# Substitutions in a minibinder designed against ribonuclease VapC

The target was ribonuclease VapC from an Acidobacteriota bacterium.

Target sequence: MSSDLTDTNILVYAHRADSVWHSKADQALAEAAEGASLWAIPWPCLHEFVAIVTHSRIYKPPTPIYDALIQIKYWLESPTVALLTEGEGFFGIWDDVLRKSAVTGGSVHDARIAVLCIYHGVTKLLSADRDFSRFPQLRTENPLLK

Starting minibinder sequence: SLREMLRVLFKSDASLEESLKHLKKYMGDKFTEDFAALFEELFMKFMADEDSDDEELEAIIDELEEFKNQ

This is the structural model for those sequences.
Amino acid sequence: MSSDLTDTNILVYAHRADSVWHSKADQALAEAAEGASLWAIPWPCLHEFVAIVTHSRIYKPPTPIYDALIQIKYWLESPTVALLTEGEGFFGIWDDVLRKSAVTGGSVHDARIAVLCIYHGVTKLLSADRDFSRFPQLRTENPLLK
Amino acid sequence: SLREMLRVLFKSDASLEESLKHLKKYMGDKFTEDFAALFEELFMKFMADEDSDDEELEAIIDELEEFKNQ
């Protein structure tokens, strides 16, 4: 069973109807959610989603904080969504991945998302972020460029 | 130059949508969907990080210029 993990940018574009990527992101999220398999959102990606959609330098008008939280609530009410968090045994995988990928600085955040995928057995990531090439255990797909 | 335009956009009050409009006008046919997607990603990352500095900005601009020159 394959599970599709959704990156922050896909969530943002699916939420913002004024994005030129809205239709593609909304379709990608719907296809992941409508399958018989689980789909997944990493917890850190929800945190990032809120920071982006409420940011007045990124969107005008920005999404009010309460509307952003309502959007998250709707996603988490999906019967097939899994919210991915760190847990017992995460450190060992994280330690191994960071050593092998040699990430530094801000790229450590991308490593965290990659480790969450590995920790939960998710092998396919829907992402617009090109930096995931450092993590050969993952297959990434950018649904916005098809 | 594109580098100077990018510095102005990141340092200004321009939103993501406003910045894309300026870049489209400046770049003409070289403003591709792939370039726009990369700019959006890097703009969002930079703006969401309250601790971003000039070194981080220059790295972002380097990445955008490198992509354009491919």

All structures and binding effects described here were predicted computationally, and none was measured experimentally.

## E to R at position 18

Substituting E to R at position 18, in the binder's second helix, lowered predicted affinity relative to the starting design, which served as the first template. E18 had formed a salt bridge with target K60, whereas the mutant could not be placed reliably on the target. Reversing the charge probably turned an attraction into a repulsion.

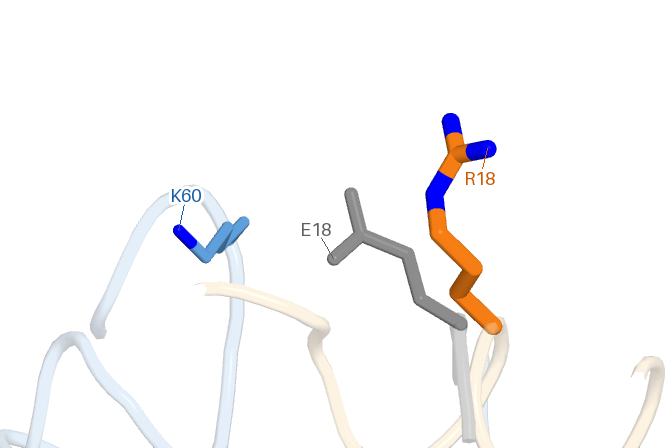
E to R at position 18 beside target K60, with the old side chain in gray, the new one in orange and target residues in blue. Each close-up shows one of several predicted models, with close polar atoms joined by dashes; the text counts only contacts that most of the models share.

## F to A at position 67

With F to A at position 67, in the fourth helix, the modelled interaction was essentially unchanged. The ring had only grazed target R130, and alanine made no persistent contact. Elsewhere, binder L38 packed against R130, and binder E63 formed a salt bridge with it while losing its proximity to the like-charged target D131. These rearrangements brought no net benefit, and the template was retained.

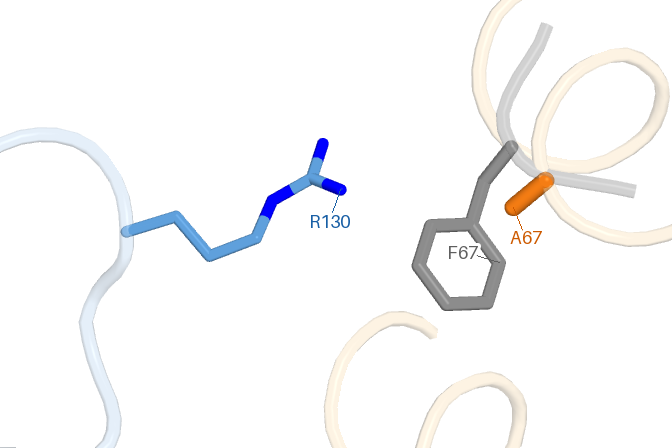
F to A at position 67, shown with target R130.

## E to N at position 41

E to N at position 41, in the third helix, left predicted affinity about the same. E41 had rested against target D129, placing negative charges close together. Asparagine kept the packing and hydrogen-bonded to target N9 and D129, while binder F67 settled against target R130. The apparently better chemistry did not explain the neutral outcome, and the substitution was not kept.

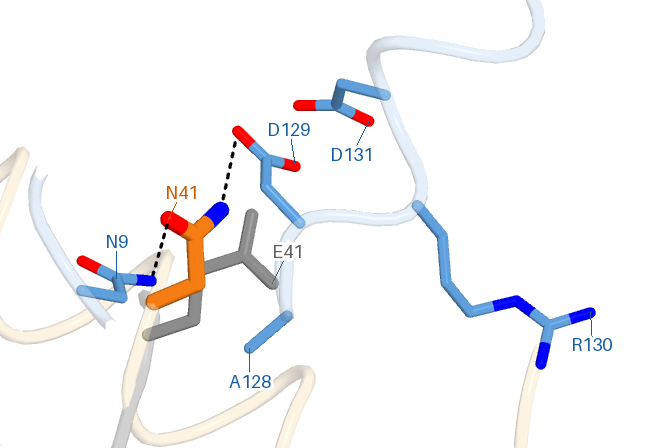
E to N at position 41 among target N9, A128, D129, R130 and D131.

## M to Y at position 44

The modelled interaction became weaker with M to Y at position 44. From the third helix, methionine had packed against target Y13, I52 and I58, a largely hydrophobic patch suited to a flexible, nonpolar chain. The mutant had no dependable bound arrangement, suggesting that a rigid ring with a polar tip fitted this space poorly.

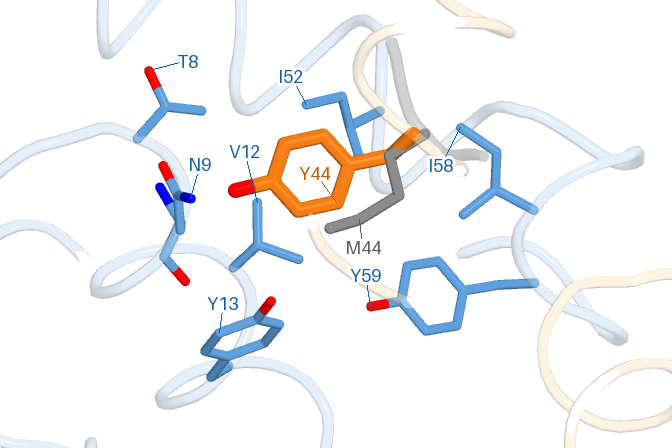
M to Y at position 44 with target T8, N9, V12, Y13, I52, I58 and Y59.

## E to L at position 40

The mutant carrying E to L at position 40, also in the third helix, had lower predicted affinity. The glutamate had hydrogen-bonded to target Y13 and W21, whose aromatic side chains each carry a donor. Leucine cannot accept hydrogen bonds, which may be why the mutant's position on the target became uncertain.

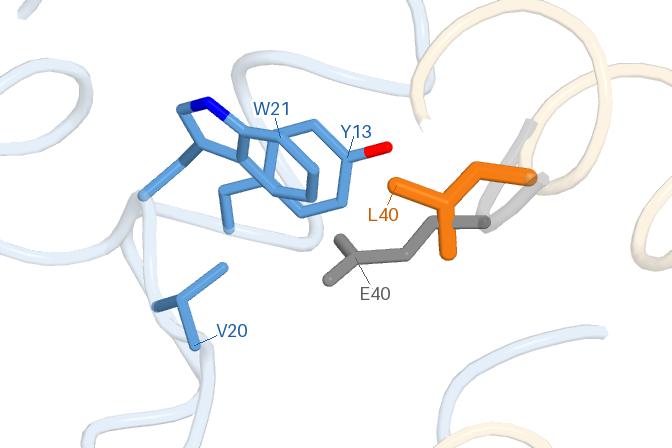
E to L at position 40 near target Y13, V20 and W21.

## K to Q at position 45

K to Q at position 45 made little difference to the modelled interaction. The lysine, on the third helix, had formed a salt bridge with target D129, while glutamine found no lasting partner. Binder E63 also ceased to lie near target D131. The bridge may have contributed little, or relief of that repulsion may have offset its loss. The template kept K45.

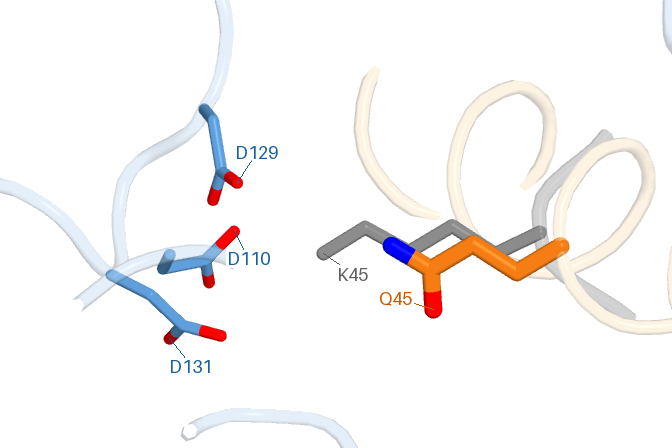
K to Q at position 45 with target D110, D129 and D131.

## F to Y at position 43

Predicted affinity fell with F to Y at position 43. This third-helix phenylalanine had packed against target I58, and the mutant yielded no trustworthy binding geometry. Since tyrosine differs only by a hydroxyl, the likely cause was crowding or the cost of burying a polar group in nonpolar surroundings.

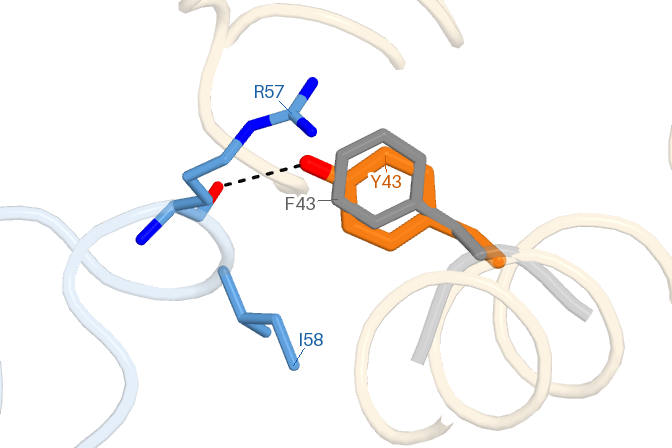
F to Y at position 43 beside target R57 and I58.

## M to I at position 47

After M to I at position 47, further along the third helix, predicted affinity remained comparable to the template's. M47 had packed against target R57 and I58 and hydrogen-bonded through its backbone to target H55. Isoleucine packed against all of these but lacked the hydrogen bond. The site apparently tolerated either hydrophobic shape, and methionine stayed.

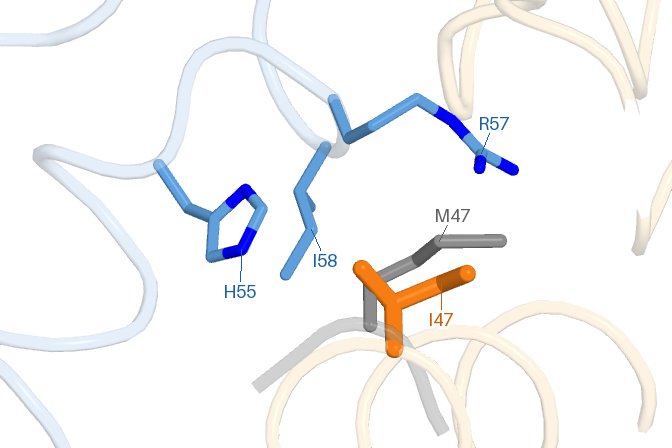
M to I at position 47 with target H55, R57 and I58.

## A to L at position 14

A to L at position 14, in the loop between the first two helices, neither strengthened nor weakened the modelled interaction appreciably. Both residues hydrogen-bonded to target R57 through the binder's backbone, and the larger side chain added no contact. The substitution was not carried forward.

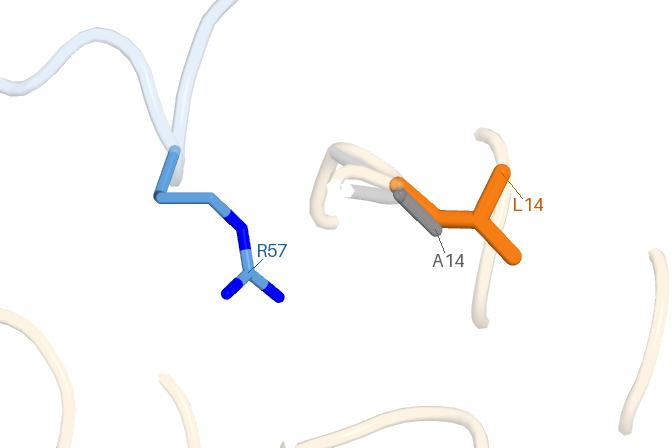
A to L at position 14 next to target R57.

## A to I at position 37

A to I at position 37, on the third helix, made the modelled interaction much stronger. Alanine had scarcely reached target W21, whereas isoleucine packed against W21, L144 and L145. The larger nonpolar side chain probably filled an underused hydrophobic site and shielded it from water. Elsewhere, binder E17 went from charge opposition to packing with target D18, and binder E63 no longer lay near target D131. This mutant became the template.

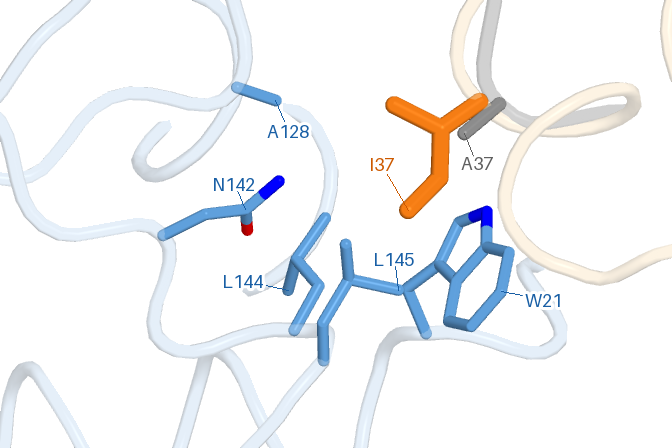
A to I at position 37 with target W21, A128, N142, L144 and L145.

## F to L at position 67

On the new template, F to L at position 67 had no evident effect on predicted affinity. Neither side chain maintained contact with the target. Together with the alanine mutant, this suggested that the position was peripheral, and F67 was retained.

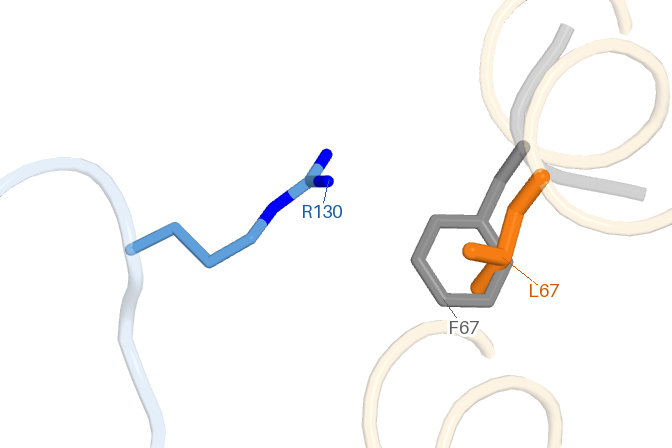
F to L at position 67, shown with target R130.

## S to D at position 15

The modelled interaction held steady with S to D at position 15, in the loop before the second helix. Like serine, aspartate packed against target K60, but it formed no salt bridge. Binder I37 gained contact with target A128, while unfavorable acidic pairings returned between binder E17 and target D18 and between binder E63 and target D131. The template was unchanged.

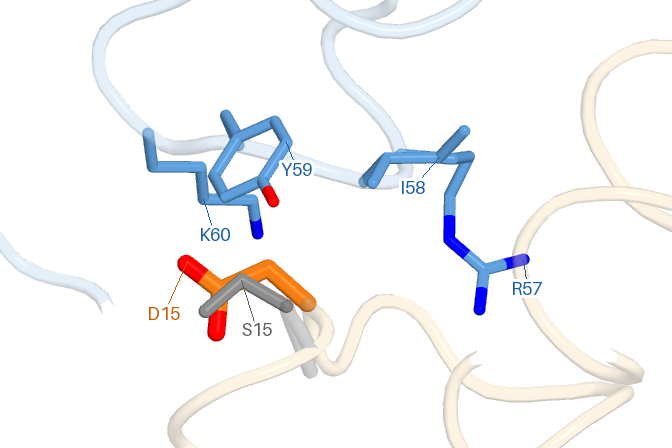
S to D at position 15 alongside target R57, I58, Y59 and K60.

## E to N at position 17

Predicted affinity was higher with E to N at position 17, in the second helix. The glutamate had packed against target D18, itself acidic. Asparagine instead hydrogen-bonded to both the side chain and the backbone of D18. A neutral amide able to donate hydrogen bonds plausibly suited this neighbor better than another carboxylate. The mutant, carrying I37 and N17, became the template.

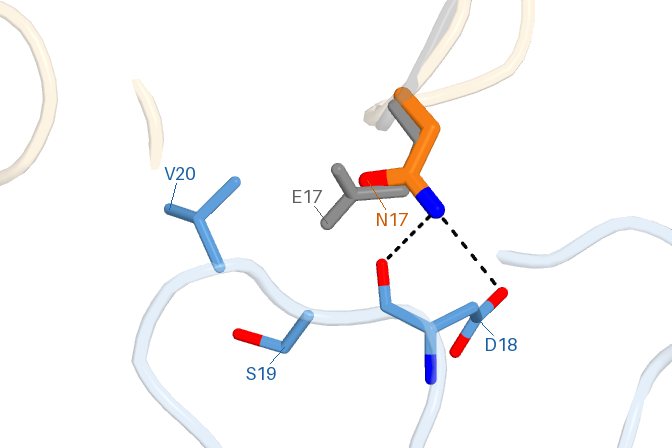
E to N at position 17 with target D18, S19 and V20.

## E to N at position 41, with I37 and N17

In this background, E to N at position 41 again left predicted affinity at about the same level. E41 had packed against target D129 and lain near the negative charges of D129 and D131. Asparagine gave up these contacts and hydrogen-bonded to target N9. Lost packing may have balanced the electrostatic relief, and E41 remained.

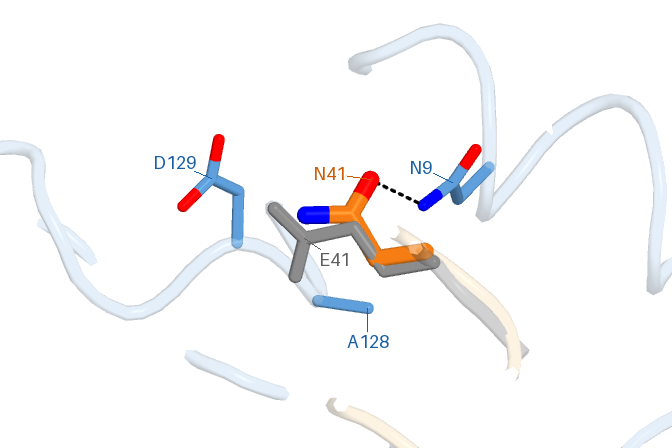
E to N at position 41 with target N9, A128 and D129.

## A to V at position 48

A to V at position 48, in the third helix, strengthened the modelled interaction. Alanine had only brushed target I52 and H55, while valine packed against target A51 and I52. Binder L9 also regained a backbone hydrogen bond to target R57 that had been present in the starting design. The modest increase in nonpolar bulk probably closed a gap against the target helix, and V48 joined the template.

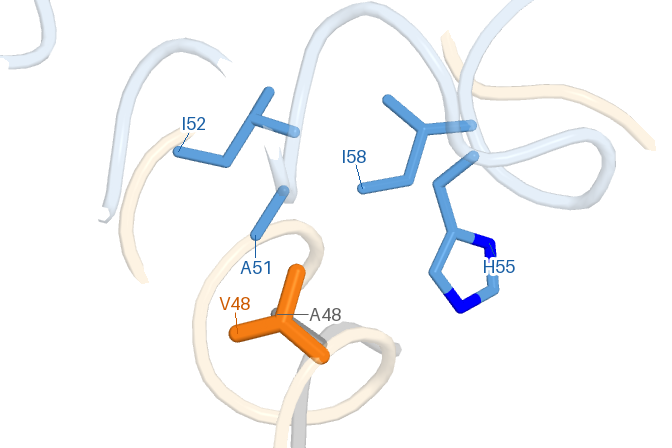
A to V at position 48 with target A51, I52, H55 and I58.

## E to N at position 41, with I37, N17 and V48

Predicted affinity was once more largely unaffected by E to N at position 41. Glutamate's packing and charge opposition with target D129 gave way to hydrogen bonds with target N9 and the backbone of target A128. Asparagine had thus found polar partners in each background without a computed advantage, and it was not adopted.

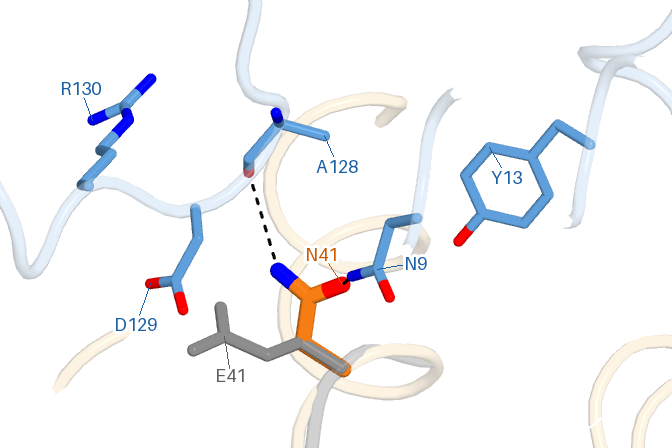
E to N at position 41 among target N9, Y13, A128, D129 and R130.

## The resulting design and the target's preferences

The best design combined A to I at position 37, E to N at position 17 and A to V at position 48. Its interface was modelled with confidence, and its predicted affinity was much higher than that of the starting design.

Final minibinder sequence: SLREMLRVLFKSDASLNESLKHLKKYMGDKFTEDFAILFEELFMKFMVDEDSDDEELEAIIDELEEFKNQ

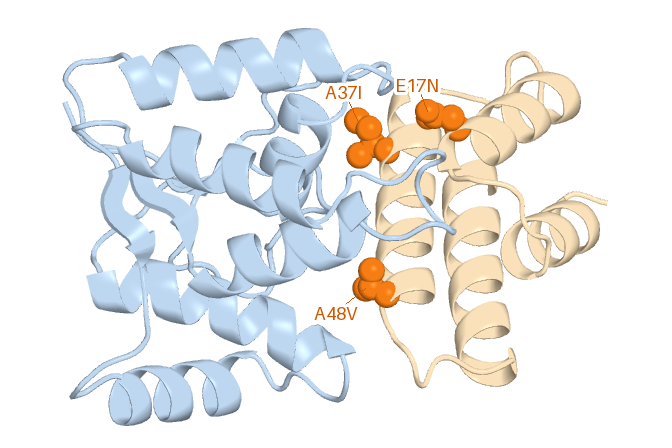
The whole final complex, with the target in pale blue, the binder in pale orange and side chains that differ from the start as orange spheres.

The predictions favored an interface built on nonpolar packing by the binder's third helix. They preferred isoleucine to alanine at position 37, against target W21 and L145, and valine to alanine at position 48, against target A51 and I52. Between these, F43 and M44 covered the patch around target I58, and position 47 accepted methionine or isoleucine. Backbone hydrogen bonds from the first helix and following loop to target R57 and K60, and from binder L16 to target I58, completed this surface.

Among polar positions, the predictions favored a hydrogen-bond acceptor such as glutamate at 40 for target Y13 and W21, an acidic residue at 18 for target K60, and a neutral amide at 17 for target D18. The substitutions tried at 14, 15, 41, 45 and 67 offered no computed gain. The choices to avoid, according to the predictions, were tyrosine at 43 or 44, leucine in place of the acceptor at 40, and arginine at 18 facing target K60.